Fitting a minibinder to an acidic site on a Nocardia SMI1/KNR4 protein

A surface rich in aspartate and glutamate is comfortable in water, and any partner that covers it must make up for the water it displaces. This site, on an SMI1/KNR4 family protein from Nocardia, combines such acidic side chains with glycine-containing loops and strands bearing histidine and tyrosine.

The target sequence: MVSFEHVEAMKVLCRELLASGIATVDEIEGCSASEIGEVVSAAAQFPLPDEYLAFLRVLGKKAGALFRGTDLFFPTLLEAKEAALDIAEGPDESLKLEDRFFFGHHQGYKVYFFELGSPAVFAYQEGHPEVELLADSFLKFLQHALEVRKSLI

The starting minibinder, 68 residues long: VRDNVRFDSPEEYLAYARSGEYRRFARALLAEARPDLSEEEREVIVRRILRRNQRLVGRRVREARAAQ

Folding the sequences together gives this model.
């Protein structure tokens, strides 16, 4: 069950996408309950953050030019685990897979994930020595991406 | 988040990958991230990146064609 206040926060984000011209009405689409069920199933027993579930419901299929070049929308978000697994098999990579859910990737060389027990968003880029903390929450991660995208218009 | 490549379709991605432009981009990323590695060692990583993306994109193309 997705919280009302998290859904409302995502709807605020949608209005900002429209106002800035980053998306049109036809370029914003959420996941169906069945599609969210596929993501939850892929996460197995990993507890997905409520903000992420709200994102899936409101924006999970597409959000205009937000995150252009990054695959974190359904269904390509599901490739993130495969990308992470392949990266971790590299001889000089320090990426660990345990207690993490990978929810997106940028062109296969950078993966985005949650860690068990934390609402924060992390990334790992192939070749880099360490995991990077990108944001303290998924909503803050989205808000930062919006500000970056607005600066490019 | 750096967004320096955009693709509207898997076919466009494949054309970009075959053009050598993505290989040059990946090489630049690794030269910055791992100056401690030799050029040969970095190239191993570059080839892995390219192979992974071709595999993922190839699957998308096959799935898109099967849906038509």

Every structure and every effect on binding here is a computational prediction, not a measurement. Each variant is made from the best design so far, called the parent, and compared with it. Edits always refer to the binder.

The first variant combines F25D, R34N and R52H. In the parent, Phe25 rests on target Tyr109 and Arg34 on target Gly127. Arg52, in helix 3, lies against target Ala83, Asp86, Ile87 and Gly108, forming salt bridges with Asp86 and Glu126 and a hydrogen bond to the Gly108 backbone. The prediction is that binding is sharply down. No reliable pose emerges. Removing two arginines and adding an aspartate plausibly suits an acidic surface poorly, but the edits cannot be judged separately.

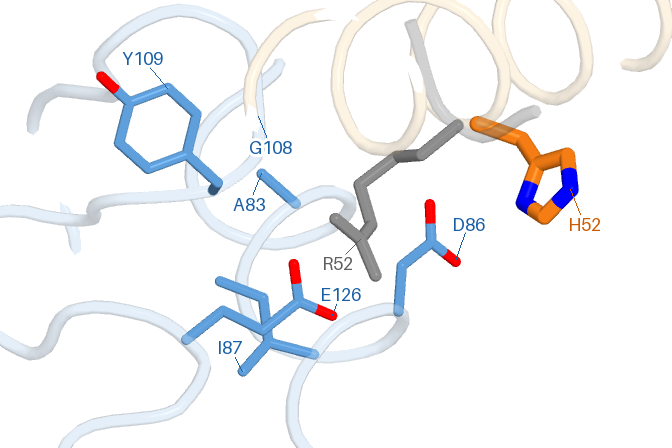
R52H, with the old side chain in gray, the new one in orange, and target residues including Asp86 and Glu126 in blue. These views use one predicted model apiece and draw its polar contacts as dashes; the discussion ignores those that don't recur across predictions.

Next come Y22T, I49Q and L56N. Binder Tyr22 touches target Gln107 and hydrogen-bonds to its backbone, Ile49 meets target Tyr109 and Glu126, and Leu56 leans on target Glu79. With these edits in place, the parent is expected to remain the better binder. The variant cannot be placed with confidence. All three edits trade nonpolar surface for polar groups, so lost packing is a reasonable guess.

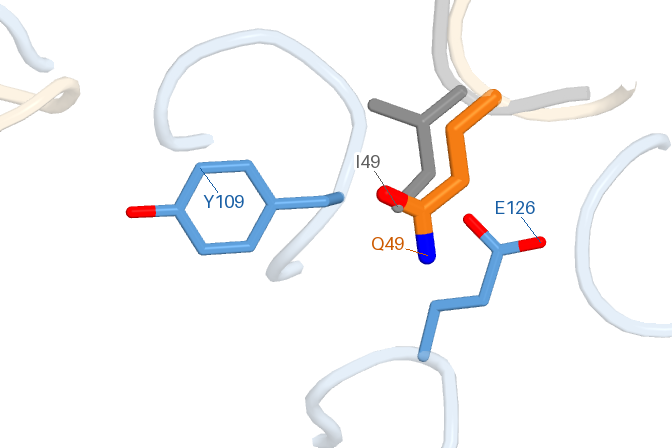
I49Q laid onto the parent's pose, beside target Tyr109 and Glu126.

L56E changes only the helix 3 leucine that lies against target Glu79. The result is likely a far poorer binder than the parent. Its contacts are uncertain, but in the parent's arrangement the new carboxylate would sit beside that of Glu79, and the two would presumably repel.

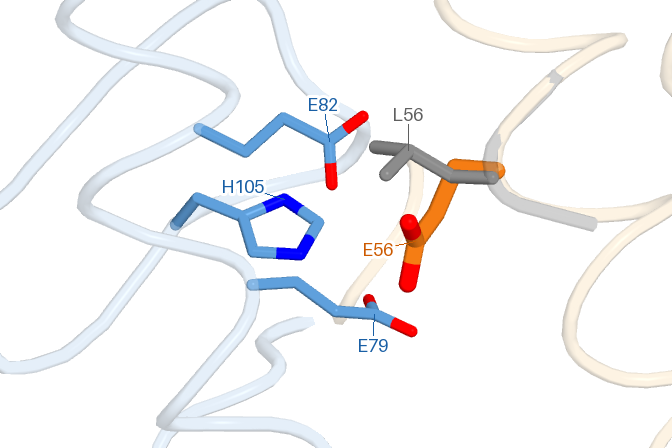
L56E laid onto the parent's pose, with target Glu79, Glu82 and His105.

R52N replaces the arginine that bridges target Asp86 and Glu126. With this edit, binding is predicted to be severely compromised, and no dependable pose is found. Asparagine can form hydrogen bonds, but it is neutral and probably too short to reach both acids and the backbone of target Gly108.

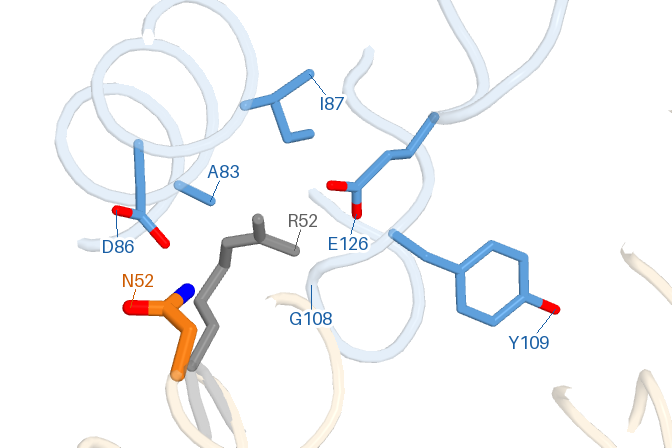
R52N laid onto the parent's pose, with target Asp86, Gly108 and Glu126.

One helical turn away, R48M replaces an arginine that forms a salt bridge with target Asp86 and a hydrogen bond to its backbone. This variant is computed to be a much weaker hit than the parent. Its position on the target is unresolved. Methionine keeps much of arginine's length and flexibility, which suggests that the charged, hydrogen-bonding tip is what matters here.

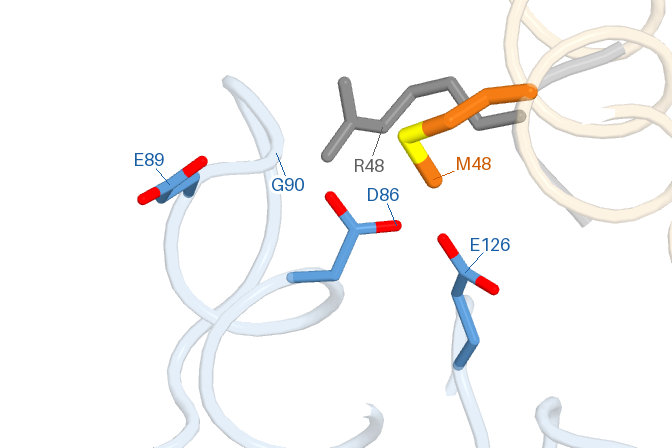
R48M laid onto the parent's pose, with target Asp86, Glu89, Gly90 and Glu126.

Y13R changes a tyrosine in helix 1 that has no steady contact with the target. The binder carrying it far outperforms the parent in predicted binding, and becomes the new parent. Arg13 forms a salt bridge with target Asp71. Elsewhere, binder Ala33 shifts from target His128 to Gly127 and Arg48 reaches target Gly90, while Asn53 loses its hydrogen bond to the target Gln107 backbone and Arg55 its bridge to target Asp86. The new charge pair may help, but so may simply removing the tyrosine.

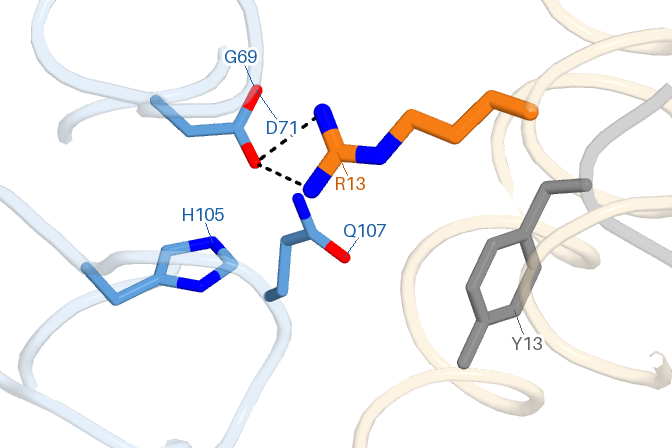
Y13R near target Gly69, Asp71, His105 and Gln107.

R2E reverses a charge in the binder's N-terminal loop, where Arg2 makes no lasting target contact. The computed call is that binding is essentially flat. Glu2 only grazes target Lys110, probably too loosely to matter, and the edit is not kept.

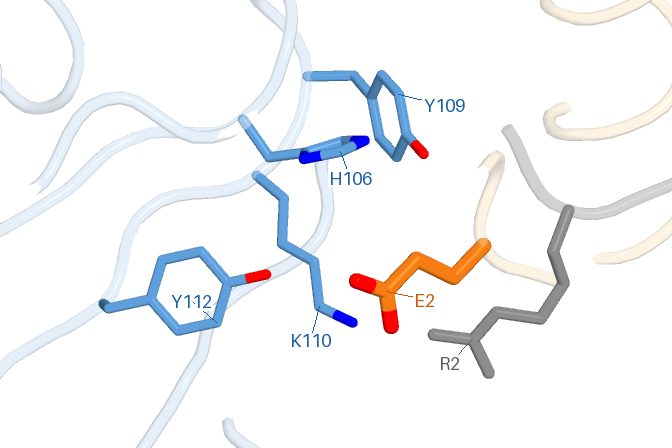
R2E near target Tyr109 and Lys110, with the parent laid onto the variant's pose.

D3Y, I49L and R59H arrive together. Binder Asp3 brushes target His106 and Gln107, Ile49 sits against target Tyr109 and Glu126, and Arg59 pairs with target Glu82. If these edits go ahead, the parent is predicted to be the better binder by a wide margin. Tyr3 makes only glancing contacts, Leu49 keeps Tyr109 but loses Glu126, and His59 finds no steady partner. The missing salt bridge and reduced packing could both contribute.

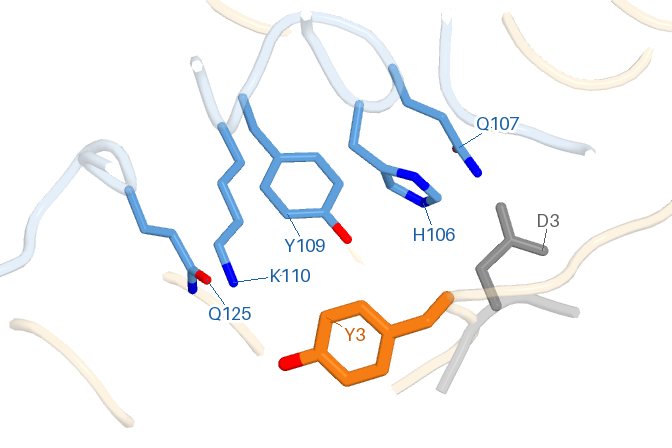
D3Y with target His106, Gln107 and Tyr109.

A33Q lengthens a small helix 2 residue that rests on target Gly127. The prediction points to a poorer binder than the parent. Yet Gln33 touches target Gln125 and His128 and hydrogen-bonds to the latter, while binder Arg48 gains a salt bridge with target Glu126. These contacts do not explain the decline, a reminder that added interactions need not improve an interface.

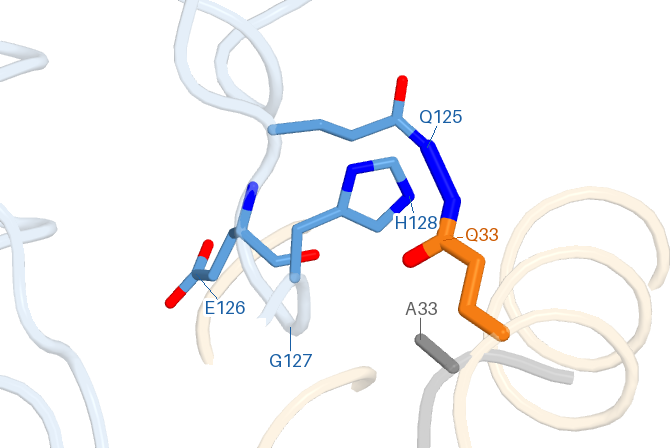
A33Q beside target Gln125, Glu126, Gly127 and His128.

R13Q puts a neutral amide in place of the arginine paired with target Asp71. With this edit, binding is expected to improve, and the variant becomes the parent. Gln13 only skims Asp71, while binder Asn53 settles against target Gly108. The contacts offer no clear reason for the gain. Since both arginine and glutamine do better than tyrosine, a flexible polar side chain may matter more here than the salt bridge.

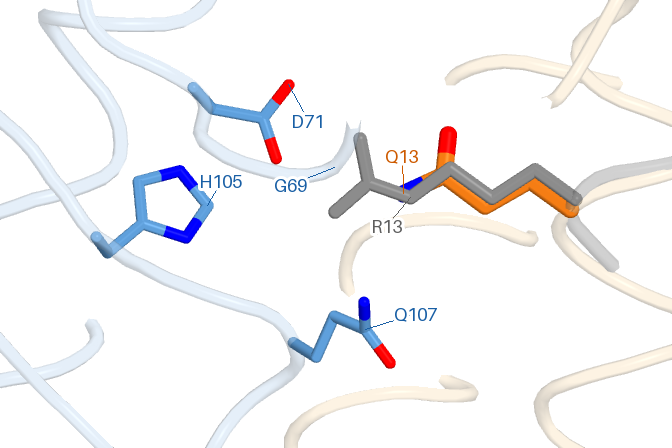
R13Q near target Gly69, Asp71, His105 and Gln107.

I49A trims the helix 3 isoleucine, which in this parent lies on target Tyr109. The variant is modelled as a weaker hit than the parent. Ala49 scarcely reaches target Tyr109 or Glu126. Binder Phe25 also loses Tyr109, and Ile45 and Asn53 lose target Pro91 and Gly108, respectively. The isoleucine's bulk seems to support its neighbors' packing as well as its own.

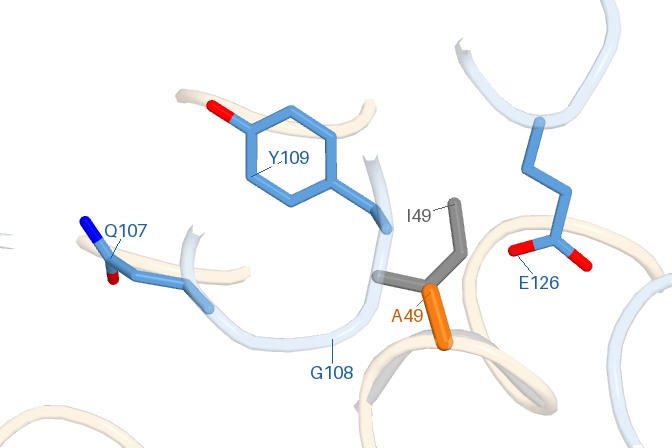
I49A with target Gly108, Tyr109 and Glu126.

Another variant combines V5D, R6W and R23E. Binder Val5 lightly touches target Arg68, Gly69 and Gln107, Arg6 lies against the like-charged target Arg68, and Arg23 has no regular target partner. This binder underperforms the parent in the prediction. Asp5 hydrogen-bonds to target His106, Trp6 rests on target Arg149 and Leu152, and the pose shifts. Binder Arg52 loses target Ala83, and Leu56 moves from target Glu79 to His105. The new loop contacts may come at the expense of the fit of helix 3.

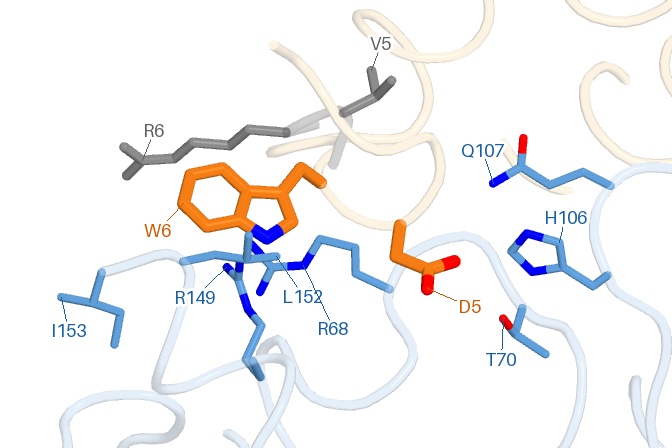
V5D and R6W with target Arg68, His106, Arg149 and Leu152, the parent laid onto the variant's pose.

F25Y, R34M and R52E revisit three familiar positions. Binder Phe25 touches target Tyr109, Arg34 meets target Gly127 and now pairs with target Asp92, and Arg52 still bridges target Asp86 and Glu126. The computed call is that binding is steeply down. No trustworthy pose is found. A glutamate between two acids is an obvious suspect, although the other edits may share the blame.

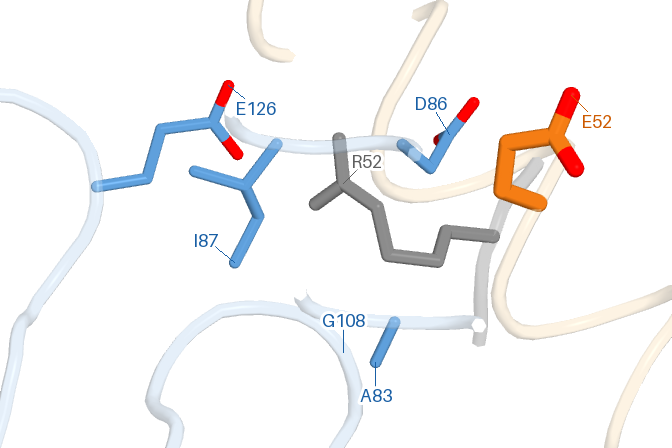
R52E laid onto the parent's pose, with target Asp86, Gly108 and Glu126.

R2E returns, now in the Gln13 parent, where Arg2 again has no steady target contact. With this edit, the parent is expected to be roughly matched as a binder, so it stays. This time Glu2 forms a salt bridge with target Lys110. A charge pair on a mobile chain end may gain little more than it costs in lost hydration and freedom.

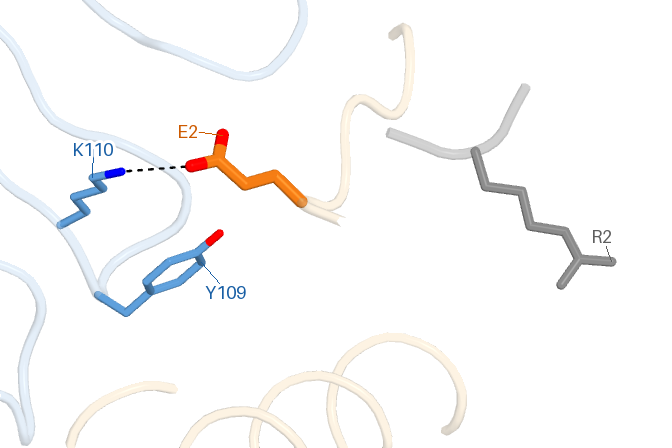
R2E beside target Tyr109 and Lys110, with the parent laid onto the variant's pose.

R52F puts an aromatic ring where arginine engages target Asp86, Glu126 and the Gly108 backbone. The predicted result is a far poorer binder than the parent. Phe52 still fits against target Glu82, Ala83, Asp86 and Gly108, but the salt bridges and hydrogen bond are gone. Together with R52N, this suggests that neither bulk nor polarity alone can replace arginine's charge and reach.

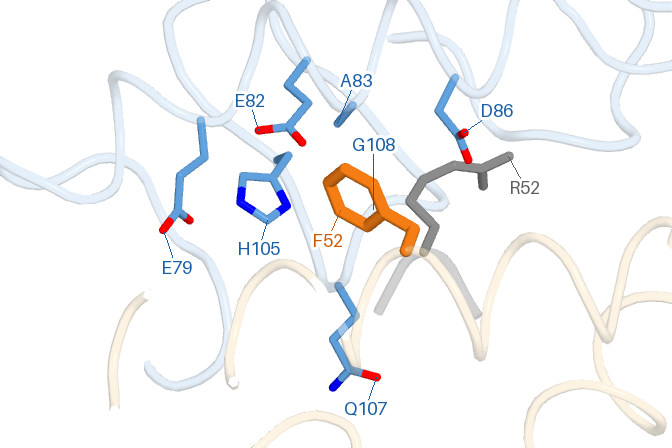
R52F among target Glu82, Ala83, Asp86 and Gly108.

Y22W enlarges the helix 2 ring that touches target Gln107 and hydrogen-bonds to its backbone. If this edit were made, modelled binding would be about unchanged, and it is not carried forward. Trp22 loses the hydrogen bond but lies against both Gln107 and target Tyr109, so the added packing may offset the loss.

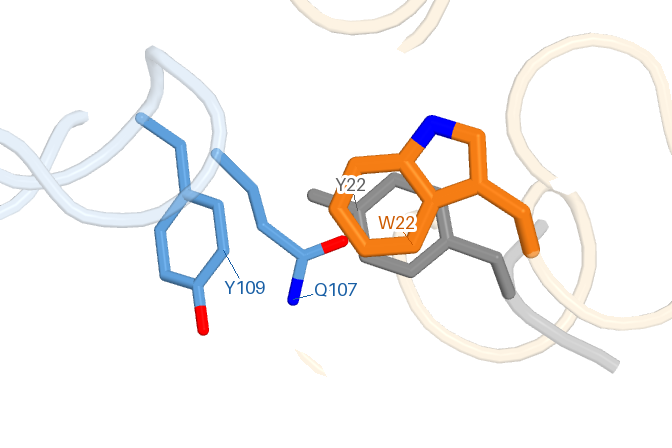
Y22W beside target Gln107 and Tyr109.

R6D, Q13R and R60Q are made together. Binder Arg6 sits against target Arg68, Gln13 grazes target Asp71, and Arg60 bridges target Asp71 and Glu79 while touching Thr76. The variant is a stronger predicted hit than the parent, and all three edits are kept. Asp6 only brushes target Arg68 and Arg149. Arg13 pairs with Asp71 and hydrogen-bonds to the backbone of target Gly69, while Gln60 keeps Thr76 and hydrogen-bonds to both acids. Binder Asp3 and the Asn4 backbone gain hydrogen bonds to target Gln107. Relief of repulsion near Arg68 may help, and Arg13 may do better without Arg60 sharing Asp71, but neither idea is tested alone.

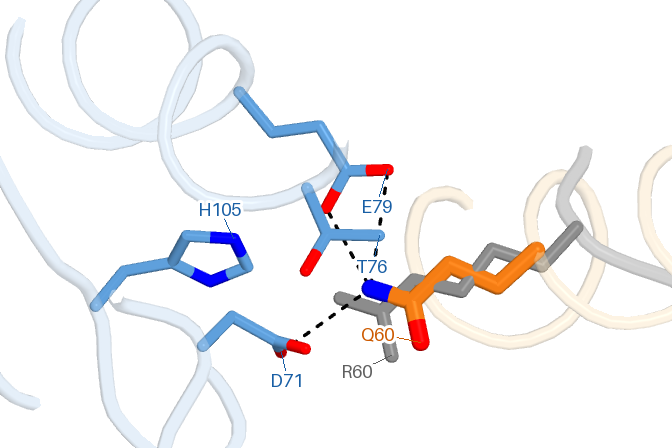
R60Q with target Asp71, Thr76, Glu79 and His105.

That variant is the best overall. It differs from the start by R6D, Y13R and R60Q, and is predicted to bind far better, with a confidently modelled interface.

Its sequence: VRDNVDFDSPEERLAYARSGEYRRFARALLAEARPDLSEEEREVIVRRILRRNQRLVGRQVREARAAQ

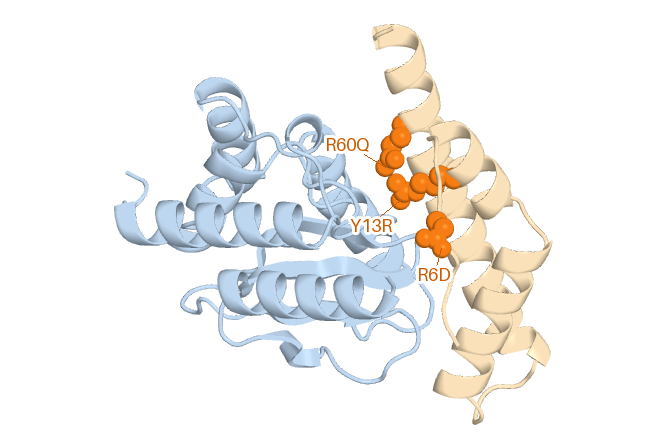
The final complex, with the target in pale blue, the binder in pale orange and side chains that differ from the start as orange spheres.

The predictions favor a binder that lays arginines along the target's acidic helix. Binder Arg48 and Arg52 have the clearest support: both engage target Asp86, Arg52 also reaches target Glu126 and Gly108, and every replacement tried fares much worse. Binder Arg55 and Arg59 continue the row at target Glu82, though neither is tested alone.

Beside these charges, the predictions favor substantial nonpolar side chains. Binder Ile49 gathers with Phe25 and Leu29 around target Tyr109, Leu56 lies on target Glu79 and His105, and either tyrosine or tryptophan serves at position 22. Near target Asp71, they prefer arginine or glutamine to tyrosine at binder position 13, with the best combination joining Arg13 to Gln60 and Asp6.

They argue against an acid at binder position 56, a side chain as small as alanine at 49, and glutamine in place of the small Ala33. They also give no reason to chase extra contacts at the edges of the site, where a new salt bridge or hydrogen bond can leave predicted binding level or lower.